Biochemist: The target is the bacterial bacillithiol system redox-active protein YtxJ: MGLFSRNKSKPEAKPIKVWNELSSIEQLNELVVAAQDKPVVIFKHSTRCGISSMAWNSFRNNWTSEDTLADVYVLDLLNHRDVSNEITEVTGVYHQSPQAIVLKGAEVIYEATHSGIDARQIESILRKR

The starting nanobody, numbered sequentially, is: QVKLEESGGGLVQAGRSLRLSCAASEHIDSLSAMGWFRQAPGKERESVAVIDIRTGSTSYADSVKGRFTISRDNAKKTLYLQMNSLKPEDTAVYYCAAQPYEDPDLDSWGQGTQVTVSS

Computed backbone of the complex, before any changes:
Amino acid sequence: MGLFSRNKSKPEAKPIKVWNELSSIEQLNELVVAAQDKPVVIFKHSTRCGISSMAWNSFRNNWTSEDTLADVYVLDLLNHRDVSNEITEVTGVYHQSPQAIVLKGAEVIYEATHSGIDARQIESILRKR
Amino acid sequence: QVKLEESGGGLVQAGRSLRLSCAASEHIDSLSAMGWFRQAPGKERESVAVIDIRTGSTSYADSVKGRFTISRDNAKKTLYLQMNSLKPEDTAVYYCAAQPYEDPDLDSWGQGTQVTVSS
């Protein structure tokens, strides 16, 4: 039973977004390949860090785009440090937490940290590229 | 590893202002971010304001936007929270937090300072 799809018939309720989880190096490799066709947003989040939680909540509240604009993934840094390290190797972007990285093809087209992460700016960049 | 010590809390009447300070044991430039958090009795700790040290960009909780301002003084190794138009709902223990640049996955916390806003 899909918990959230059945509530779409209630027009006054905002749909609950379920975010994709990034949890393995194999998955990251697939996402890098998929980024050739469709942009991928990776949000690196430390679940025990209050600063990271504030940024993640702000990102979720401000991201309104349909899934067709980009695939959005959240990485739980504390449980998947191997994946976090591999992102640095693949992208060349020095690790920070929280950090948002946007891939299109082999290119990092956006990177920001902490209060600099801006979901509306990411959406704007993706719509113009 | 960074030590943080909050000060400036106290009892204040609603509608008045208070400025909190957080003294850091290291130069702020060695940190990636700092922030203020608060915990009211019987509630979970919540974020109030965060500043990205490298860029200076700031974020605020909706409940404090327009009333609270986060700022810093690098020479004094001090983070500030200017709290204007205080409400009884702002009553809480306020905590300073920092992320070291070299190990940003976890933050360091101060001991907290009590702010009590009376009607």
């Amino acid at each position: 039973m899909g918990l959230f799809s059945r509530n779409k018939s209630k027009p006054e309720a905002k749909p609950i977004k379920v975010w994709n989880e990034l949890s393995s190096i194999e998955q990251l490799n697939e996402l890098v390949v998929a980024a050739q066709d469709k942009p991928v947003v990776i949000f690196k989040h430390s679940t025990r860090c209050g600063i990271s939680s504030m940024a993640w909540n702000s990102f979720r509240n401000n991201w309104t785009s349909e899934d067709t604009l980009a695939d959005v993934y959240v990485l739980d840094l504390l449980n998947h440090r191997d994946v976090s390290n591999e992102i640095t190797e693949v992208t060349g972007v020095y690790h920070q937490s929280p950090q948002a990285i946007v891939l299109k093809g082999a290119e990092v087209i956006y990177e920001a940290t902490h209060s600099g992460i801006d979901a509306r700016q990411i959406e704007s960049i993706l719509r113009k590229r | 590893q960074v030590k943080l010590e909050e000060s400036g809390g106290g009892l204040v009447q609603a509608g008045r202002s208070l400025r909190l300070s957080c003294a850091a044991s290291e130069h702020i430039d060695s940190l990636s971010a700092m922030g203020w958090f608060r915990q009211a009795p019987g509630k979970e700790r919540e974020s109030v304001a965060v500043i990205d040290i490298r860029t200076g960009s700031t974020s605020y909780a909706d409940s404090v936007k327009g009333r609270f301002t986060i700022s810093r003084d690098n020479a004094k190794k001090t983070l500030y929270l200017q709290m204007n138009s205080l409400k009884p709902e702002d009553t809480a223990v306020y905590y300073c937090a920092a992320q070291p640049y070299e190990d940003p996955d976890l933050d360091s916390w101060g001991q907290g300072t009590q702010v009590t806003v009376s009607s």

Structural biologist: Every structure and outcome here comes from computational prediction, with nothing measured in an assay.

Biochemist: What do S32Q and L106N do to the nanobody?

Structural biologist: The mutant ranks lower than the starting design. In CDR1, Ser32 only grazes the target's Gln96 and His114, while Leu106 in CDR3 rests against target Leu78. A polar asparagine may suit that hydrophobic neighbor poorly, but the mutant has no reliable pose, and either substitution could be responsible.

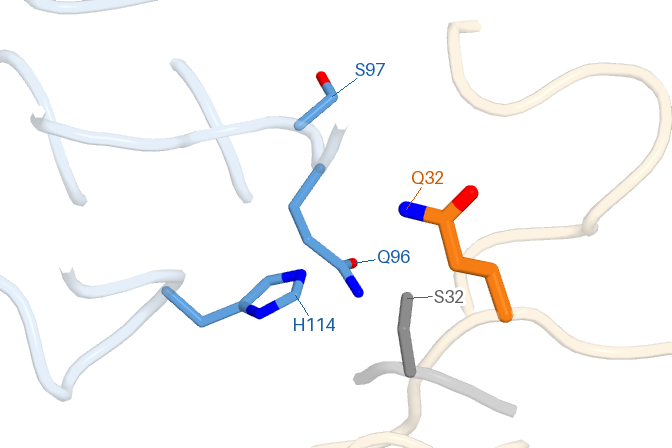
S32Q near target Gln96, Ser97 and His114, with the old side chain gray, the new one orange and target residues blue. Throughout, dashed lines are the polar contacts of just the one model drawn; the text follows the consensus of the predictions, so the two can differ.

Biochemist: How about I51V with D105H?

Structural biologist: This pair is predicted to weaken binding. The binder's Ile51, in CDR2, hardly reaches target Ser115. Asp105 in CDR3 does much more: it forms a salt bridge with target Arg81 and hydrogen bonds to His95 and, through backbone, Ser46. Losing its negative charge is a plausible cause, though the new contacts are uncertain.

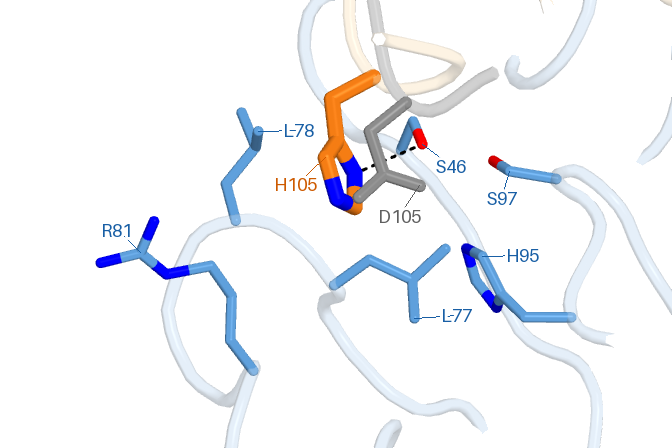
D105H among target Ser46, Leu78, Arg81 and His95.

Biochemist: And T58L, D105Y and L106S together?

Structural biologist: The calculation disfavors them, and gives no dependable arrangement. Thr58 in CDR2 only brushes target Ser115. Tyrosine cannot keep the salt bridge to target Arg81, and serine offers Leu78 little hydrophobic surface, so there is more than one suspect.

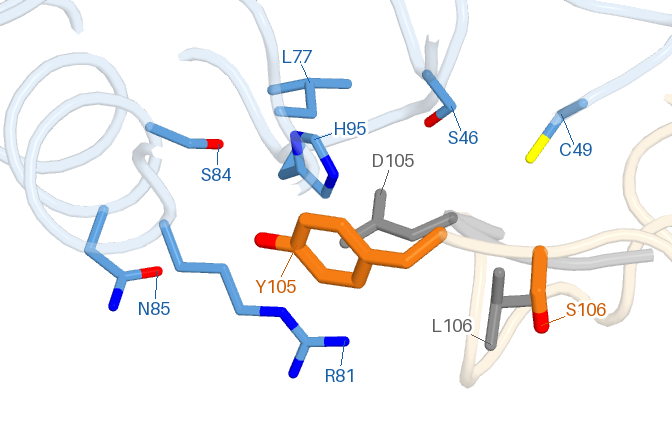
D105Y and L106S with target Ser46, Leu77, Arg81 and His95.

Biochemist: What happens with D105E alone?

Structural biologist: It is expected to be a weaker binder. Glutamate keeps the charge but adds a methylene. Without a trustworthy pose I can only infer that aspartate's shorter reach better fits target Arg81 and His95.

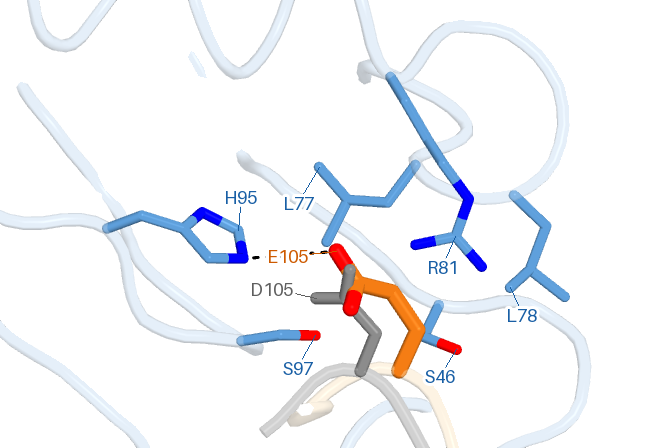
D105E beside target Ser46, Arg81 and His95.

Biochemist: What about A33P and D52N?

Structural biologist: They are predicted to diminish binding. Ala33 in CDR1 lies against target Ile51 and His114, and Asp52 in CDR2 hydrogen bonds to target Thr113, His114 and Ser115. Proline constrains the backbone, and asparagine swaps an acceptor for a donor. Either might disturb this patch, but the mutant's placement is unresolved.

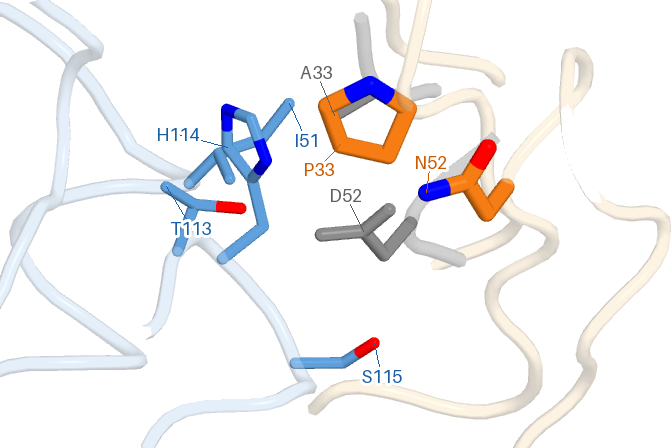
D52N and A33P near target Ile51, Thr113, His114 and Ser115.

Biochemist: How does G35R fare?

Structural biologist: It ranks far lower. Gly35, at the end of CDR1, makes only glancing contact with target Ile51. No convincing complex emerges, perhaps because a long, charged side chain has no room beside that hydrophobic residue.

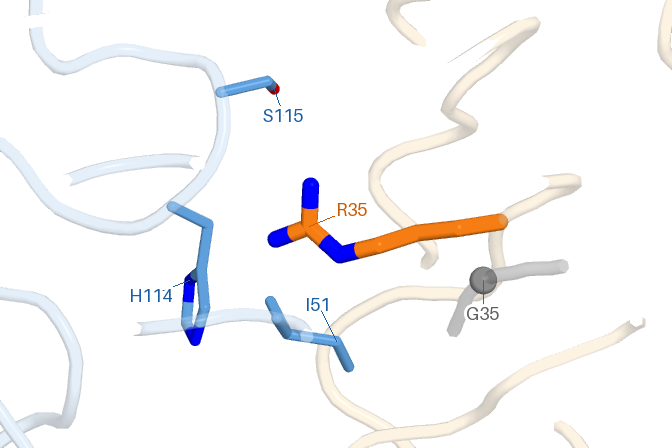
G35R with target Ile51, His114 and Ser115.

Biochemist: Take S32L, V50R and D107T.

Structural biologist: The calculation strongly disfavors that mutant. Besides enlarging the lightly engaged Ser32, it puts a charge where CDR2's Val50 nestles against target Ile51 and Met54. It also replaces CDR3's Asp107, which contacts target Cys49 and hydrogen bonds to the Gly50 backbone. Arginine in a hydrophobic patch looks costly, but the pose is uncertain and no substitution is isolated.

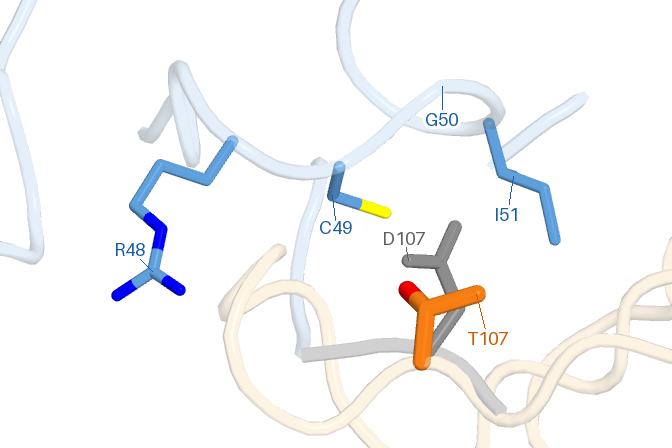
D107T, laid onto the earlier design's pose, near target Arg48, Cys49, Gly50 and Ile51.

Biochemist: What does R54D do?

Structural biologist: Predicted binding weakens. Arg54 in CDR2 merely skims target Thr113, and the mutant cannot be placed reliably, so the contacts don't explain this. The reversed charge may be unwelcome near the strand carrying target Glu111.

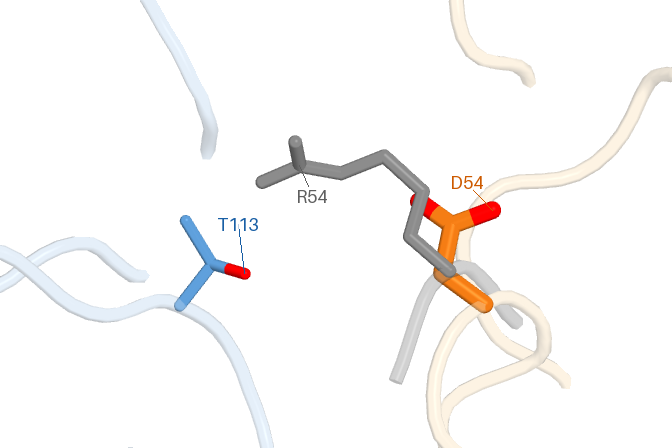
R54D beside target Thr113.

Biochemist: And Q99Y?

Structural biologist: That is expected to be a much weaker binder. Gln99 in CDR3 fits against target Cys49 and Ile51, hydrogen bonding to His114 and the Ser97 backbone. An aromatic ring may be too bulky for this enclosed spot, though there is no firm pose to confirm it.

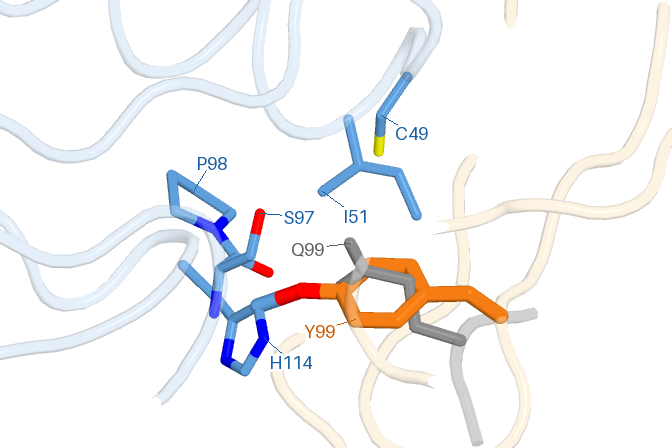
Q99Y among target Cys49, Ile51, Ser97 and His114.

Biochemist: How about A97G?

Structural biologist: It ranks lower. Ala97, at the base of CDR3, has scant contact with target Ile51, and the mutant's contacts are unclear. Glycine might loosen the loop's anchorage, but that is conjecture.

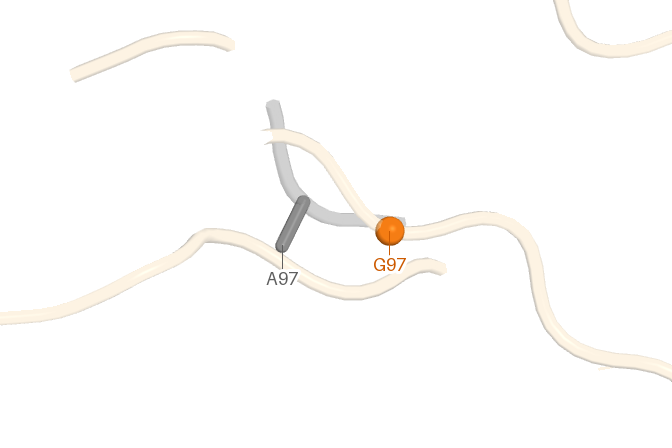
A97G, with no target residue close enough to be drawn.

Biochemist: What of A33H, V50T and D107Y?

Structural biologist: They are predicted to diminish binding sharply. Histidine could crowd target Ile51 and His114, threonine brings a hydroxyl to the hydrophobic Ile51 and Met54, and tyrosine replaces a small acid by Cys49 and Gly50. With no settled pose, I cannot apportion the effect.

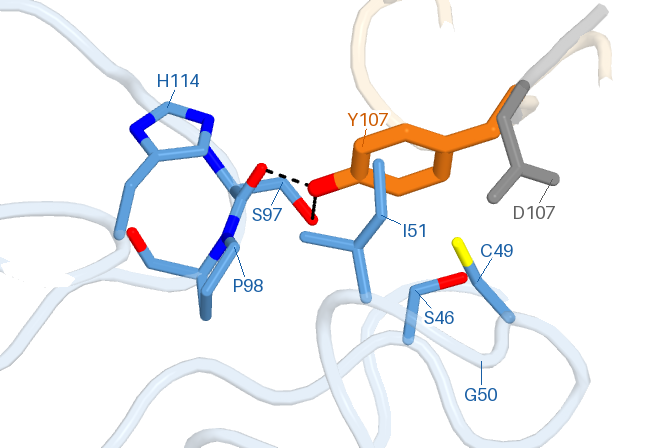
D107Y near target Cys49, Gly50, Ile51 and His114.

Biochemist: And M34W?

Structural biologist: The calculation disfavors it and leaves the docking uncertain. Met34 in CDR1 scarcely meets target Ile51. This position usually faces a nanobody's core, so tryptophan may distort the binder itself.

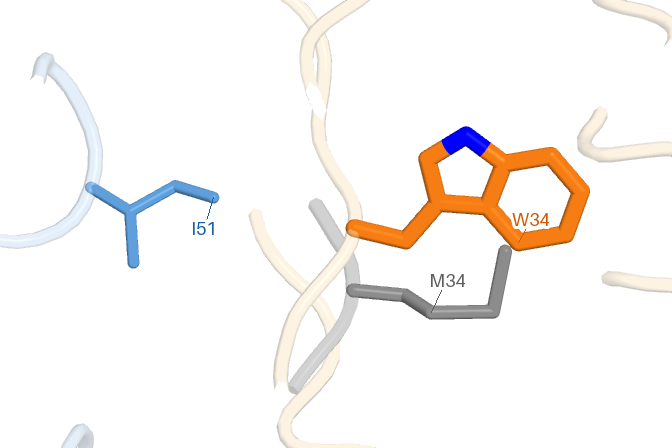
M34W next to target Ile51.

Biochemist: What happens with T58V and S59L?

Structural biologist: This mutant ranks far higher and becomes the current lead. In CDR2, Val58 grazes target Ser115 just as threonine does. Ser59 only brushes target Met54 and Ser115, whereas Leu59 settles against both and against Ser58. Elsewhere, the binder's Val50 gains a backbone hydrogen bond with target Ser115, and Asp105 contacts target Leu77. Leucine covering the helix's hydrophobic surface is the likeliest explanation, although the substitutions come as a pair.

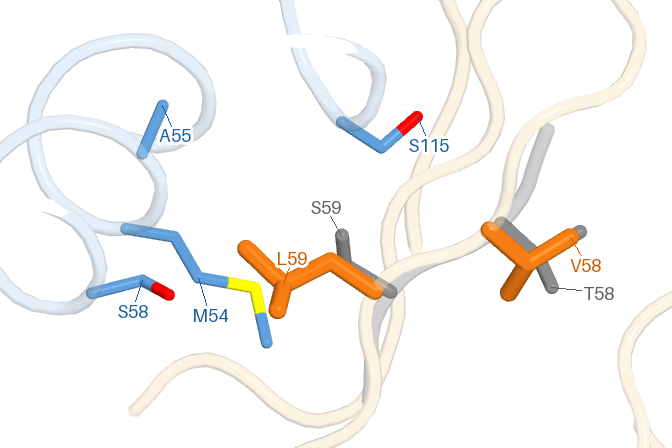
S59L and T58V with target Met54, Ala55, Ser58 and Ser115.

Biochemist: What does D107E do on that background?

Structural biologist: It is predicted to strengthen binding, so it is carried forward. Glu107 keeps the contact with target Cys49 and hydrogen bonds to the backbone of both Gly50 and Ile51, where aspartate reaches only Gly50. Exposed amides at the start of a helix suit a carboxylate, and the extra length probably helps it reach them. The gain comes despite Asp105 losing its backbone hydrogen bond with target Ser46.

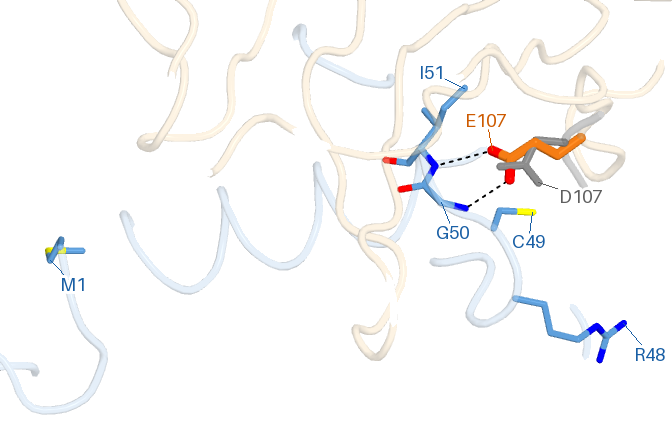
D107E beside target Arg48, Cys49, Gly50 and Ile51.

Biochemist: How about adding S57A, Q99I and L106F?

Structural biologist: The calculation favors them over the current lead, and all three are kept. Ala57 in CDR2 preserves the backbone hydrogen bond with target Ser115. Ile99 gives up glutamine's hydrogen bonds to target Ser97 and His114, but presses against Cys49 as well as Ile51, while the binder's Ser32 picks up a hydrogen bond to His114. Position 106 has no persistent target contact here as either leucine or phenylalanine. A compact hydrophobe at 99 may fit where tyrosine does not, though the credit cannot be assigned to it alone.

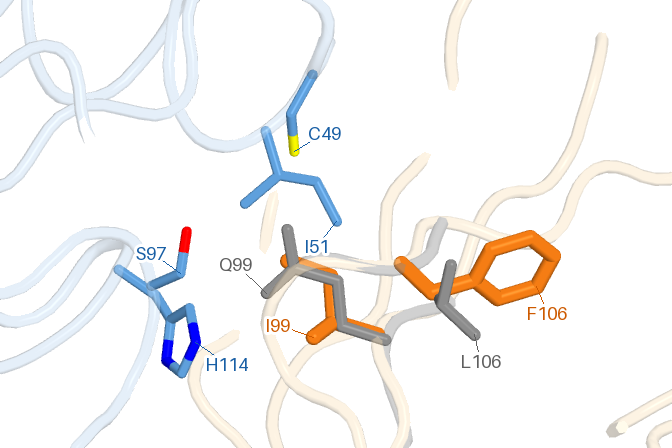
Q99I and L106F with target Cys49, Ile51, Ser97 and His114.

Biochemist: And A57V with E107V?

Structural biologist: The mutant ranks about level with the current lead, which stays. Val57 keeps the backbone hydrogen bond and adds packing against target Ser115 and Gly116. Val107 loses glutamate's hydrogen bonds and only skims target Cys49. The binder's Ser47 gains a hydrogen bond to the target's Gly50 backbone, while Ala33, Val50 and Asp105 lose packing on target Ile51, Ser115 and Leu78, respectively. Gains and losses may simply cancel.

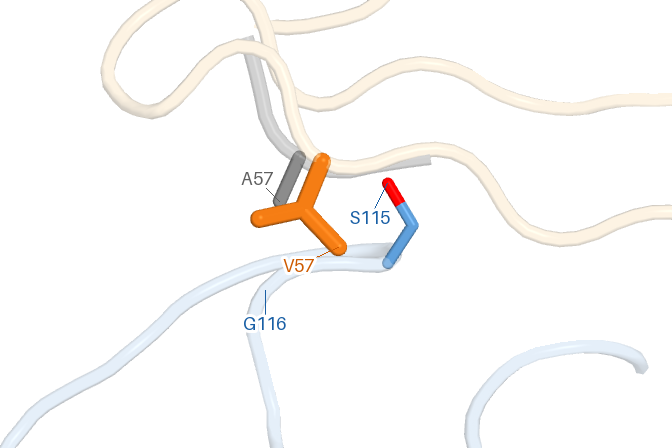
A57V beside target Ser115 and Gly116.

Biochemist: Which design is best overall?

Structural biologist: The one carrying S57A, T58V, S59L, Q99I, L106F and D107E, which ranks far higher than the start and has a confidently predicted interface: QVKLEESGGGLVQAGRSLRLSCAASEHIDSLSAMGWFRQAPGKERESVAVIDIRTGAVLYADSVKGRFTISRDNAKKTLYLQMNSLKPEDTAVYYCAAIPYEDPDFESWGQGTQVTVSS

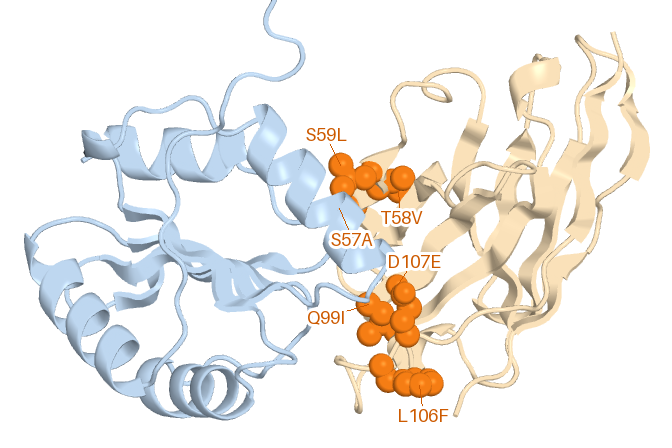
The whole final complex, with the target pale blue, the binder pale orange and side chains that differ from the start as orange spheres.

Biochemist: So what does this target want from a binder?

Structural biologist: The predictions favor hydrophobic cover for target Cys49, Ile51 and Met54, supplied by the binder's Ala33, Val50, Leu59, Ile99 and framework Phe37. Polar contacts surround that patch. The binder's Ser32 and Asp52 hydrogen bond to target His114, Arg54 forms a salt bridge with target Glu111 in the final model, and Tyr101 and Pro104 rest on the target loop from Tyr94 to Gln96.

Acid length is position specific. Aspartate is preferred at 105, facing target Arg81 and His95. Glutamate outranks aspartate at 107, facing the target's Gly50 and Ile51 backbone, although valine there is tolerated alongside Val57.

The calculations argue against arginine at 35, tyrosine at 99, tryptophan at 34, glycine at 97 and aspartate at 54. More tentatively, since the evidence comes from combined substitutions, they favor keeping Ala33 and Asp52 and avoiding polar or charged side chains at 50.